Engineer: The target is the DnaA ATPase domain-containing protein from uncultured Veillonella sp.; the sequence may be one domain of it.
Target sequence: MNTNKNTESTMVSKVALEDNMKDAVADVSSRLRELDYNPMILHGKADRTGQFLEQLKVYEADTIANWNIMEITGDILAKEYTDSVTYGHVADFMERFVKIDRLIVTNFDYVLEQADELEQRAIVRIITALRQNMRQIILTIEDDVLAYEANAIQDMIDLLNNATEVGIK
The binder is a 69-residue minibinder, and it is the first reference.
Starting binder sequence: MEAEKEFKSFYEYLEERFDVEVEENEDGSLTLYLSKEEEGEEIEYTVDLPADPVAAAEKLMDFFLNNLN

Co-folded model of the target and the binder:
Amino acid sequence: MNTNKNTESTMVSKVALEDNMKDAVADVSSRLRELDYNPMILHGKADRTGQFLEQLKVYEADTIANWNIMEITGDILAKEYTDSVTYGHVADFMERFVKIDRLIVTNFDYVLEQADELEQRAIVRIITALRQNMRQIILTIEDDVLAYEANAIQDMIDLLNNATEVGIK
Amino acid sequence: MEAEKEFKSFYEYLEERFDVEVEENEDGSLTLYLSKEEEGEEIEYTVDLPADPVAAAEKLMDFFLNNLN
Repeated sequence: MNTNKNTESTMVSKVALEDNMKDAVADVSSRLRELDYNPMILHGKADRTGQFLEQLKVYEADTIANWNIMEITGDILAKEYTDSVTYGHVADFMERFVKIDRLIVTNFDYVLEQADELEQRAIVRIITALRQNMRQIILTIEDDVLAYEANAIQDMIDLLNNATEVGIK
Repeated sequence: MEAEKEFKSFYEYLEERFDVEVEENEDGSLTLYLSKEEEGEEIEYTVDLPADPVAAAEKLMDFFLNNLN
């Protein structure tokens, strides 16, 4: 095992997938069920990760028919938090996450690169709470997670160090 | 400030749904005792809030996310 000289570095676990999307979807579905790779980071171009998520939904249709699933973009998630604080309904905003079975945050790049410290802290708290309550979390990024390390707050880096990155070609 | 707004939002949400009793400790920290009756059962929580308003809002947010279904 290589010694880390700098604890600020992100050390995301990476998992290799099958080359065809159908087999990759089956593999991801199995790993999500185990919760060992939670949060899961889907790393790839936005059109590819979007296609992957649609195929996953089809593959899991019977299993998750009655699940409460929230899909939201990172920029909208951050904006809705900030608006909730500004207009005095942050509790109502947070209630939205209490009962969900799966949270999918697309364009998580925005959160890592553009969101301010308060937005990042709130999003970390939401994801951490969902993980602690055995709920599934899927994040999508286009660039390598290490590219965002300079802008991410420490709590976010700690969260990402507990995530598993899955490359989507 | 934003911490006070967040705290107030969570506190008001809880007051609408629970009987809330507040104990102020000597160090300025607060202890909230939350109770309600649901389907014939008493549901009770105790939440310790630090004196610092930012930390208190964060603690209340964490309580909310982890305990209210």
What does the site look like?

Analyst: Everything here, structures and binding effects alike, is computed by a model, not measured at the bench. The site is mostly helical. One stretch of the target, from Tyr81 to Lys99, offers a greasy surface of Val85, Val90, Ala91, Met94 and Val98, with Glu95 beside it. A second, from Leu118 to Asn133, adds Ala122, Ile126 and Ala129, plus two positive charges, Arg121 and Arg125. The binder's helix 1 lies along the first stretch, using Glu2, Glu6, Ser9, Phe10 and Tyr13. Its helix 2 reaches both, using Glu58, Met61, Asp62, Phe64, Leu65 and Asn66. Each mutant changes the current reference, and replaces it only if it is predicted to bind better.

Engineer: Take F64W + N66Y + L68F first. What do the old residues do?

Analyst: Phe64, in helix 2, sits against the target's Ala91, Met94, Glu95 and Val98. Asn66 hydrogen-bonds to the target's Asn133, and Leu68, in the loop after the helix, makes only a faint contact with Val98. The triple mutant is predicted to weaken binding by a large margin, so the starting design stays the reference. The model doesn't settle on a reliable arrangement, so there are no new contacts to read. Three larger aromatic side chains may be too much bulk for this edge, but the trio can't say which mutation does the harm.

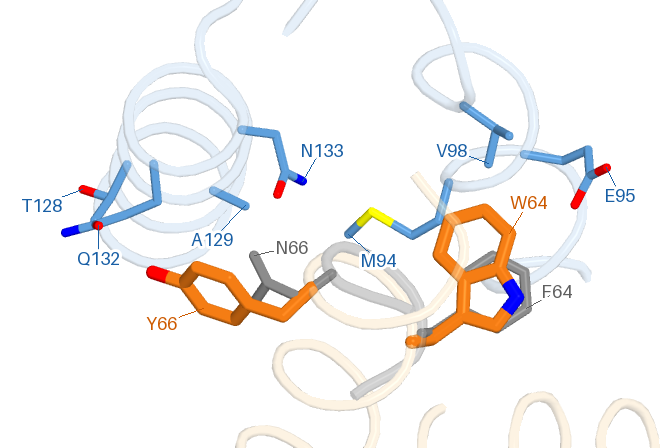
F64W and N66Y on the binder, shown with target residues Met94, Glu95, Val98 and Asn133; the old side chains are gray, the new ones orange and the target's residues blue. The close-ups each come from a single predicted structure, whose polar contacts are dashed; the text follows the consensus of the predictions, so the two can differ.

Engineer: Now the start of helix 1, with E2W alone. What does Glu2 contribute?

Analyst: Glu2 rests on the target's Val85, a greasy neighbor for a charged side chain. Predicted affinity rises with the mutation, and E2W is carried forward into the reference. Trp2 now lies against the target's Leu118 instead. A large aromatic side chain probably suits that hydrophobic surface better than a carboxylate does.

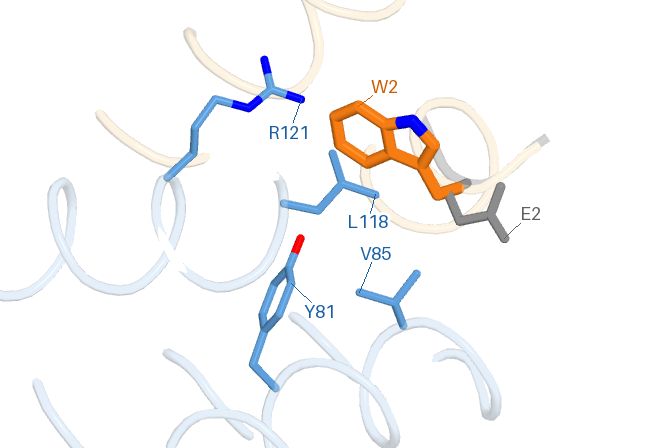
E2W on the binder, with target residues Tyr81, Val85, Leu118 and Arg121.

Engineer: With Trp2 in place, what about S9I, further along helix 1?

Analyst: Ser9 is small and polar. Its side chain hydrogen-bonds to the target's backbone at Val90 and Ala91, and it also touches Val90. The mutant is far less likely to bind, by the model, and the reference is unchanged. No dependable pose comes out, so the new contacts are unknown. Isoleucine can't make hydrogen bonds through its side chain, which is a likely part of the loss.

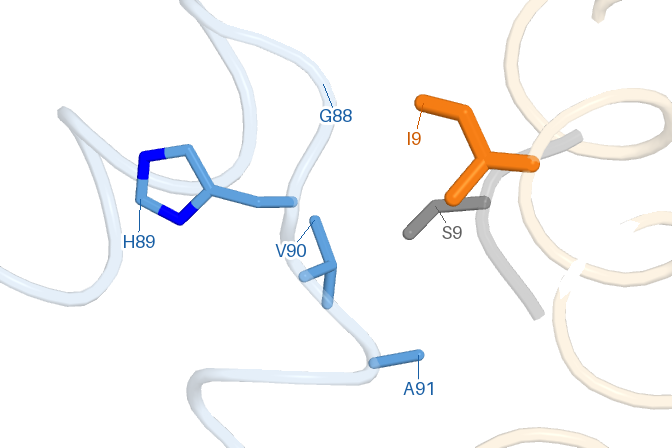
S9I laid onto the earlier design's pose, with target residues Gly88, His89, Val90 and Ala91.

Engineer: Next is a triple, Y13F + M61L + N69S. What is at stake in those three places?

Analyst: Tyr13, in helix 1, packs against the target's Ala91 and Glu95 and hydrogen-bonds to Glu95. Met61, in helix 2, covers Met94 and the side chain of Arg125. Asn69, at the chain's end, touches Val98 and Lys99. Together the mutations are predicted to be damaging, and the reference stands. Phe13 keeps contact with Glu95 but, having no hydroxyl, loses the hydrogen bond. Leu61 actually touches more of the target, adding Tyr81 and Ala122, while Ser69 has no lasting contact. The whole binder also shifts, and Trp2 comes away from Leu118. The lost hydrogen bond may contribute, but the three effects can't be separated.

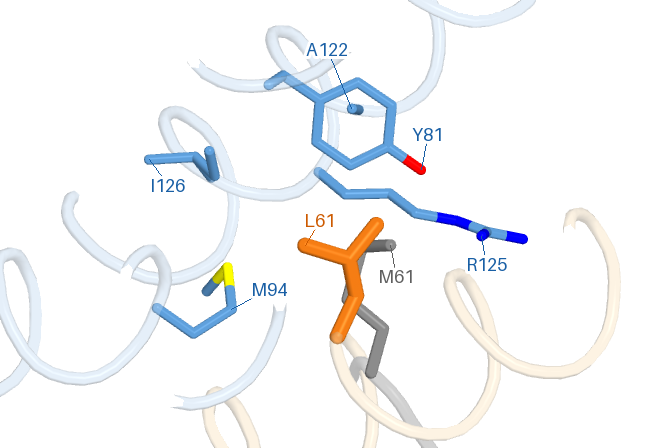
M61L on the binder, with target residues Tyr81, Met94, Ala122, Arg125 and Ile126.

Engineer: What about D62Y in helix 2?

Analyst: Asp62 pairs its negative charge with the target's Arg125 in a salt bridge. The mutant is predicted to weaken binding, so Asp62 remains. Tyr62 packs on Ala129 instead, and the binder moves: Trp2 leaves Leu118, and Glu6 loses its hydrogen bond to Tyr81. Tyrosine is neutral here and can't replace the salt bridge, which probably accounts for some of the drop.

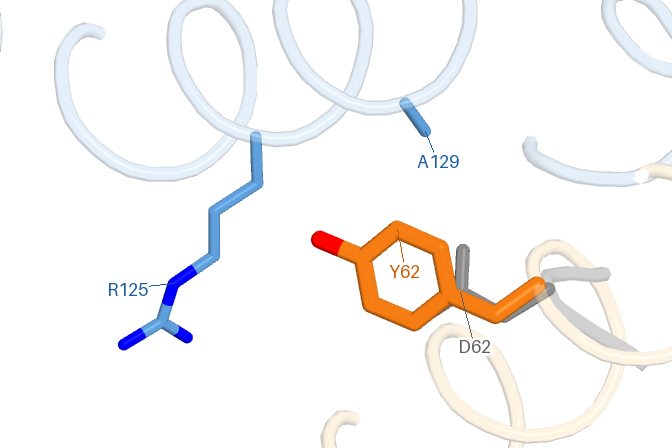
D62Y with the old binder laid onto the new pose, and target residues Arg125 and Ala129.

Engineer: Back to position 9, this time with S9V. Valine is smaller than isoleucine. Does that matter?

Analyst: The starting point is the same: Ser9 bonded to the backbone of the target's Val90 and Ala91. Predicted affinity again falls sharply, and serine is kept. The model gives no trustworthy placement for Val9. Valine shares isoleucine's inability to hydrogen-bond through its side chain, so loss of polarity is a reasonable explanation for both.

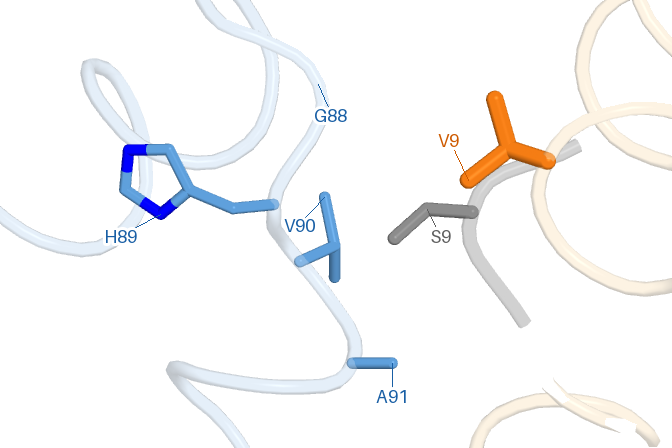
S9V laid onto the earlier design's pose, with target residues Gly88, His89, Val90 and Ala91.

Engineer: And F64R, tested without any companions?

Analyst: Phe64 still faces Ala91, Met94, Glu95 and Val98 on the target. This single mutation is predicted to be severely damaging, and the reference doesn't change. The modelled complex is too uncertain to show where Arg64 goes. Glu95 could in principle attract a positive charge, but the other three neighbors are hydrophobic, and burying a charge among them is likely to be costly.

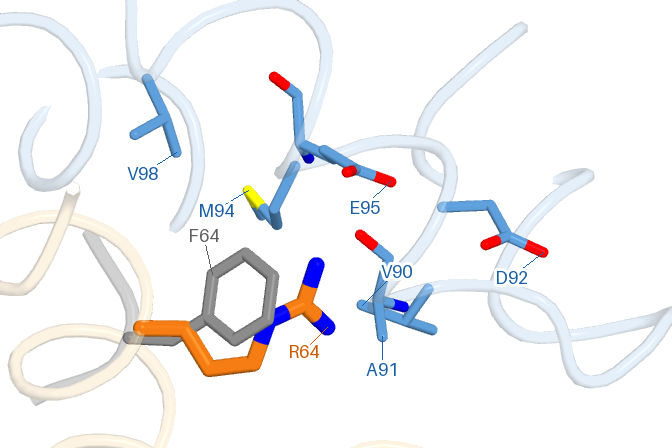
F64R laid onto the earlier design's pose, with target residues Ala91, Met94, Glu95 and Val98.

Engineer: E58D keeps the charge and shortens the side chain. What does Glu58 do?

Analyst: It forms salt bridges with the target's Arg121 and Arg125 and packs against Arg125. The mutant is more likely to bind, by the model, so Asp58 joins Trp2 in the reference. Aspartate keeps both salt bridges and also packs on Arg121. The shorter acid seems to fit between the two arginines at least as well, though the contacts alone show only a small difference.

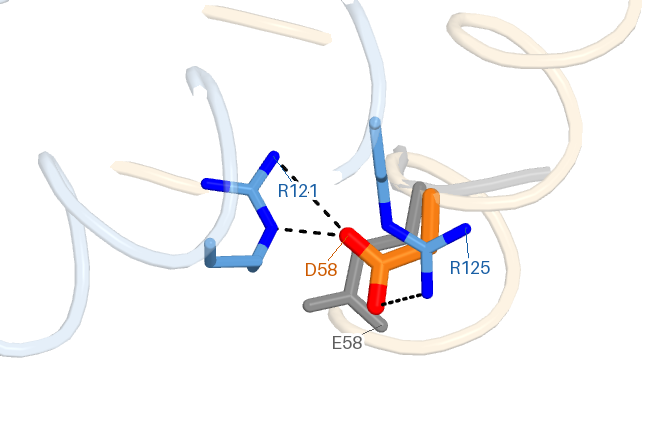
E58D on the binder, with target residues Arg121 and Arg125.

Engineer: S9I comes up again, now with Asp58 in the reference. Does the new background change the answer?

Analyst: Ser9 has the same job as before, hydrogen-bonding to the backbone at Val90 and Ala91. S9I is still predicted to weaken binding, though the drop is no longer a large one, and Ser9 stays. This time there is a pose to read. Ile9 packs on the target's Val85, Gly88 and Val90, and Trp2 gains contacts with Tyr81 and Thr82, including a hydrogen bond to Tyr81. So the mutant gains greasy contact and still loses out, which fits the idea that the serine's hydrogen bonds are worth more here.

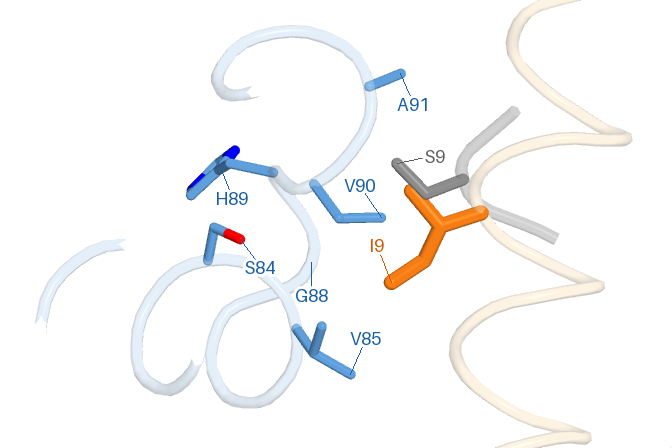
S9I on the binder, with target residues Val85, Gly88, His89, Val90 and Ala91.

Engineer: Next door, F10W trades one aromatic for a bigger one. What does Phe10 touch?

Analyst: Phe10 packs on the target's Val90, Ala91 and Met94. The mutation is predicted to be strongly damaging, and phenylalanine is retained. Trp10 touches the very same three residues, so its own contacts don't explain the result. Its neighbors do change: Tyr13 loses both its packing and its hydrogen bond with Glu95, and Ser9 gives up its bond at Ala91 for one at Gly88. The extra bulk may be disturbing them.

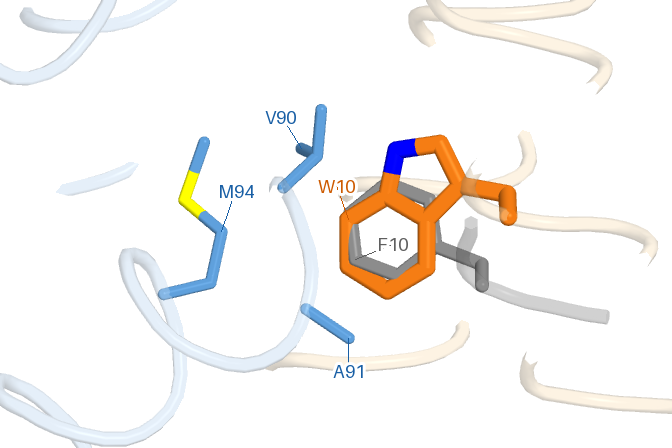
F10W on the binder, with target residues Val90, Ala91 and Met94.

Engineer: Another triple: F18M + V54S + F64L. Only one of those seems to be at the interface.

Analyst: Yes. Phe18, in a loop, and Val54, in helix 2, have no steady contact with the target, while Phe64 covers Ala91, Met94, Glu95 and Val98. Together the three are predicted to strengthen binding, and all of them enter the reference. Leu64 keeps only Ala91, so the gain doesn't come from more contact at that position. Elsewhere, Trp2 picks up Tyr81, with a hydrogen bond, and Thr82. Leucine at least preserves the hydrophobic character that arginine lacks, but credit can't be assigned to any one of the three.

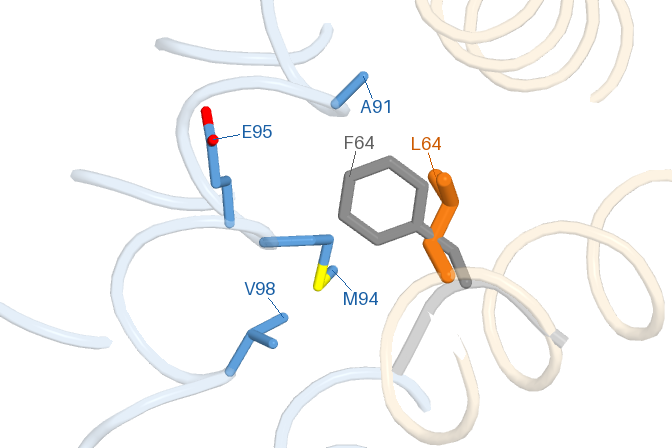
F64L on the binder, with target residues Ala91, Met94, Glu95 and Val98.

Engineer: Position 58 again, with D58Y. What happens between the arginines?

Analyst: Asp58 holds salt bridges to the target's Arg121 and Arg125. Predicted affinity falls a long way when it is replaced, so the aspartate is kept. Tyr58 still packs on both arginines, and the binder's Ser54 gains a hydrogen bond to Arg121, yet neither makes up for the change. The missing negative charge is the likeliest reason.

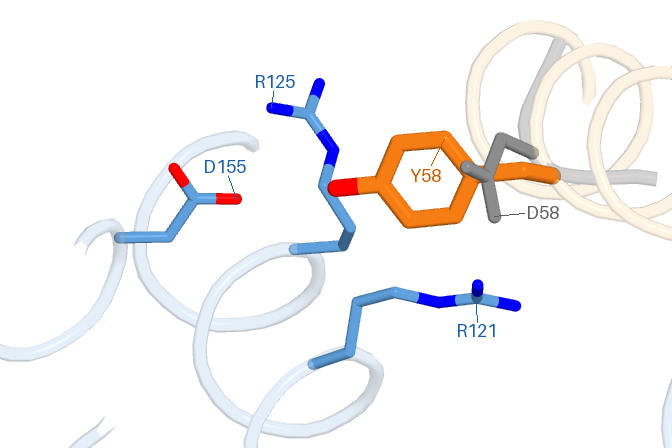
D58Y on the binder, with target residues Arg121 and Arg125.

Engineer: Then L65R, near the end of helix 2?

Analyst: Leu65 is tucked among the target's Met94, Arg125, Ile126 and Ala129. The mutant is much less likely to bind, by the model, and the reference holds. No firm pose emerges. A positive charge would sit among hydrophobic side chains and close to Arg125, which already carries the same charge, so both factors may count against it.

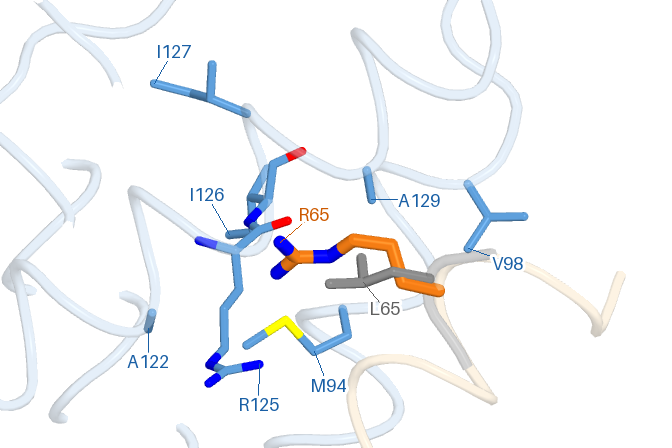
L65R laid onto the earlier design's pose, with target residues Met94, Arg125, Ile126 and Ala129.

Engineer: Does L65K, with a different positive side chain, fare any differently?

Analyst: The leucine it replaces has the same four neighbors. L65K is also predicted to be highly damaging, and Leu65 remains. Again the arrangement can't be read with confidence. Lysine shares arginine's charge, so the same inference covers both.

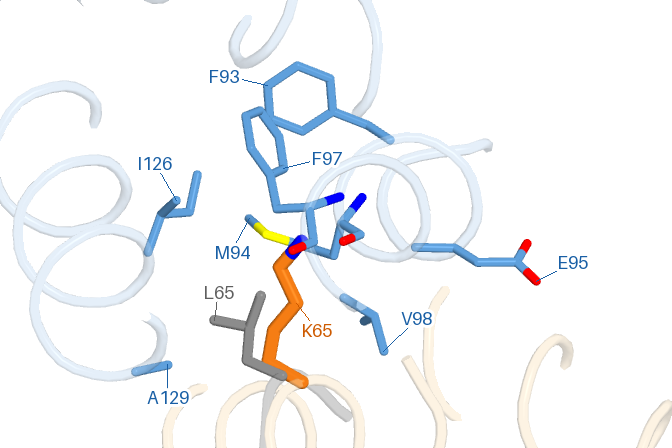
L65K laid onto the earlier design's pose, with target residues Met94, Val98, Ile126 and Ala129.

Engineer: L68V looks like a mild change. Leu68 is hardly involved, is it?

Analyst: It only grazes the target's Val98. Even so, the mutant is predicted to weaken binding greatly, and Leu68 stays. Val68 has no steady contact, Trp2 loses its packing on Tyr81, and Leu64 gains Met94 and Glu95. Those small shifts don't explain a drop of this size, so the cause is open.

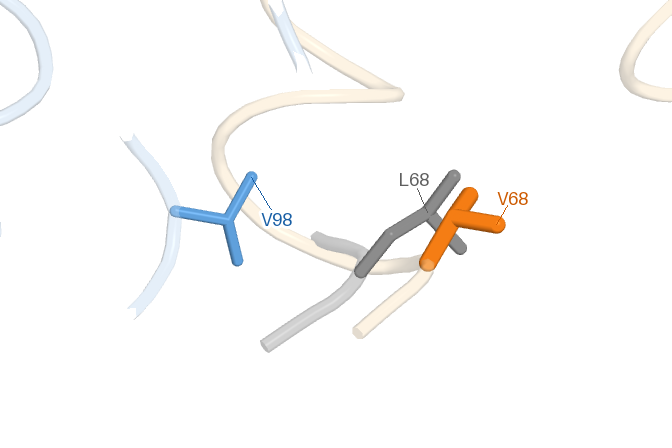
L68V on the binder, with target residue Val98.

Engineer: Now E6D + Y13T + D62E, which changes two acids and a tyrosine.

Analyst: In the current reference, Glu6 hydrogen-bonds to the target's Tyr81, forms a salt bridge with Arg121 and packs on Val85 and Val90. Tyr13 packs on Ala91 and Glu95 and hydrogen-bonds to Glu95, and Asp62 is paired with Arg125. The combination is far less likely to bind, by the model, so none of it is adopted. There is no reliable pose. Both acids keep their charge, so changed side-chain length or the loss of the tyrosine ring may matter, but the trio doesn't reveal which.

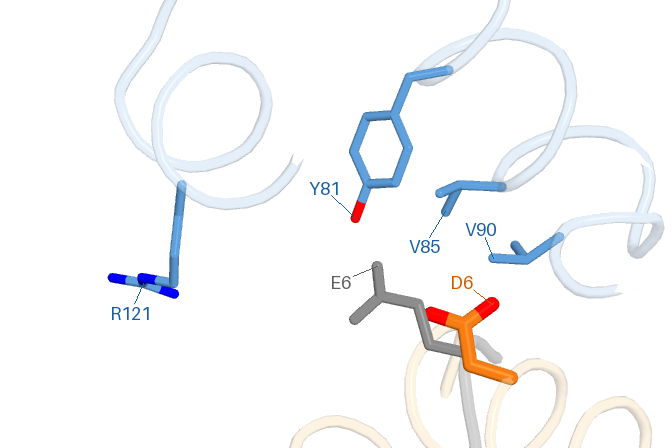
E6D on the binder, with target residues Tyr81, Val85, Val90 and Arg121.

Engineer: And W2D + S9E + M61F?

Analyst: Trp2 now hydrogen-bonds to the target's Tyr81 and packs on Tyr81, Thr82, Val85 and Leu118. Ser9 bonds to the backbone at Val90 and Ala91, and Met61 covers Met94 and Arg125. The triple is predicted to be severely damaging, and the reference is untouched. The model can't place the new side chains with confidence. Swapping Trp2 for a charged residue on a largely greasy patch is a plausible contributor, but the three mutations aren't tested apart.

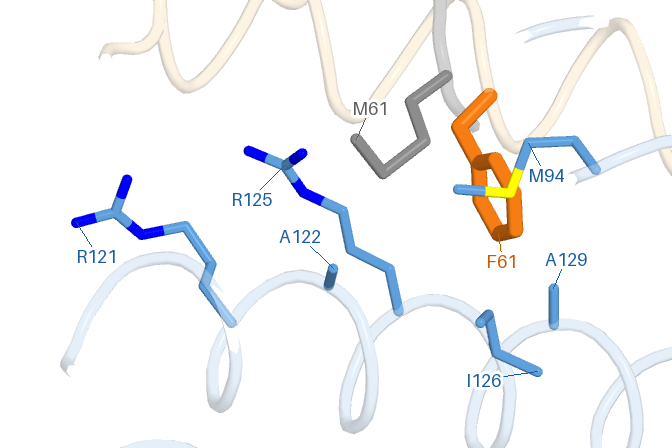
M61F on the binder, with target residues Met94, Ala122, Arg125 and Ile126.

Engineer: M61G isolates position 61. What is left without the side chain?

Analyst: Very little: Met61 packs on Met94 and Arg125, while Gly61 just brushes Arg125. The mutation is predicted to cost a great deal of affinity, and methionine stays. Glu6 gains a salt bridge with Arg125 and Ser54 a hydrogen bond to Arg121, but these don't compensate. Losing the hydrophobic side chain that covers Met94 is the probable reason.

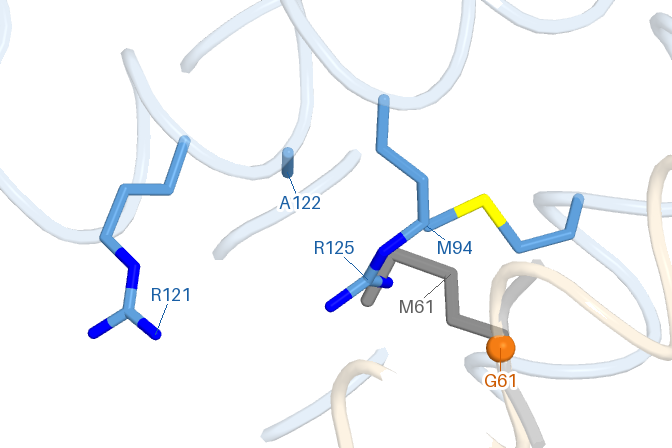
M61G on the binder, with target residues Met94, Arg121, Ala122 and Arg125.

Engineer: E6T does the same for position 6. How does it come out?

Analyst: Glu6 has its hydrogen bond to Tyr81, its salt bridge with Arg121 and its packing on Val85 and Val90. Predicted affinity drops steeply with threonine, so glutamate is kept. Thr6 makes only slight contact with the two valines, and Trp2 loses its packing on Tyr81 and Thr82. A short, uncharged side chain can't supply the salt bridge, which likely explains much of the loss.

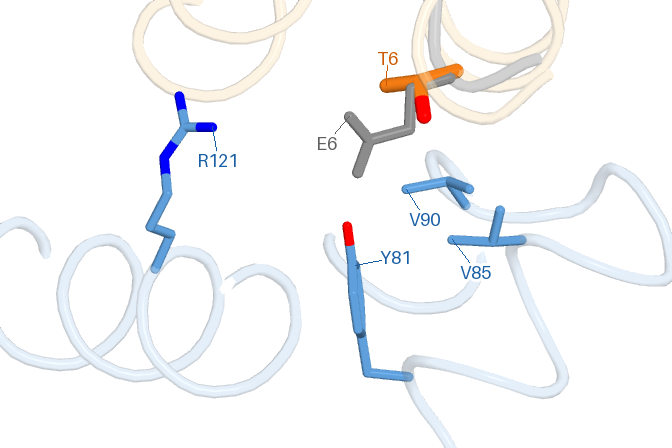
E6T on the binder, with target residues Tyr81, Val85, Val90 and Arg121.

Engineer: So which design is the best overall?

Analyst: The reference that holds at the end: the starting design plus E2W, E58D, F18M, V54S and F64L. It is predicted to bind far better than the start.
Final binder sequence: MWAEKEFKSFYEYLEERMDVEVEENEDGSLTLYLSKEEEGEEIEYTVDLPADPSAAADKLMDFLLNNLN

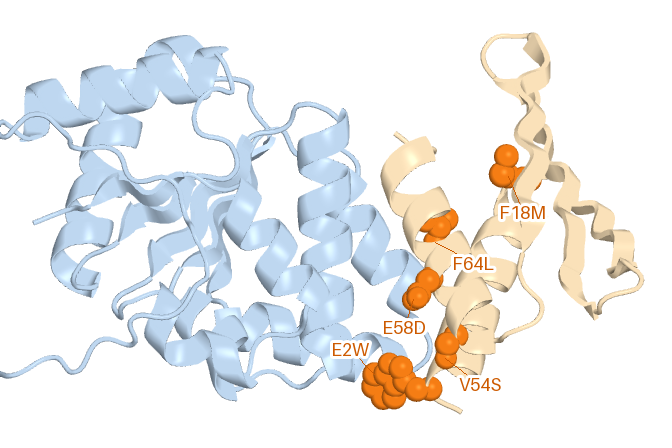
The whole final complex, with the target in pale blue, the binder in pale orange and the side chains that differ from the start as orange spheres.

Engineer: What does this target want from a binder?

Analyst: On helix 1, the predictions favor a large aromatic at position 2, where tryptophan meets Tyr81, Val85 and Leu118. Position 6 calls for glutamate, facing Tyr81 and Arg121; threonine fails there, and aspartate is seen only in a poor combination. Position 9 wants a small polar side chain that can bond to the target's backbone, since isoleucine and valine both lose out. Position 10 favors phenylalanine over tryptophan. Tyrosine at 13 looks useful for Glu95, but its replacements are tested only alongside other mutations.

Engineer: And helix 2?

Analyst: Position 58 needs a negative charge for Arg121 and Arg125, with aspartate preferred to glutamate. Aspartate also suits position 62, opposite Arg125. Positions 61 and 65 need hydrophobic side chains, methionine and leucine, over Met94 and its neighbors. Position 64 should stay hydrophobic too: leucine belongs to a favorable trio, though its own share is unknown. Asn66 bonds to Asn133, but its one replacement comes in a group, so its value is unproven. Leu68 is best left alone, even though its contacts don't say why.

Engineer: What should be avoided?

Analyst: By these predictions, positive charges at 64 or 65, loss of the acids facing the arginines, and greasy side chains at position 9. Extra contact isn't a safe guide either: Ile9 gains some and Trp10 keeps all of its own, yet both are predicted to bind less well.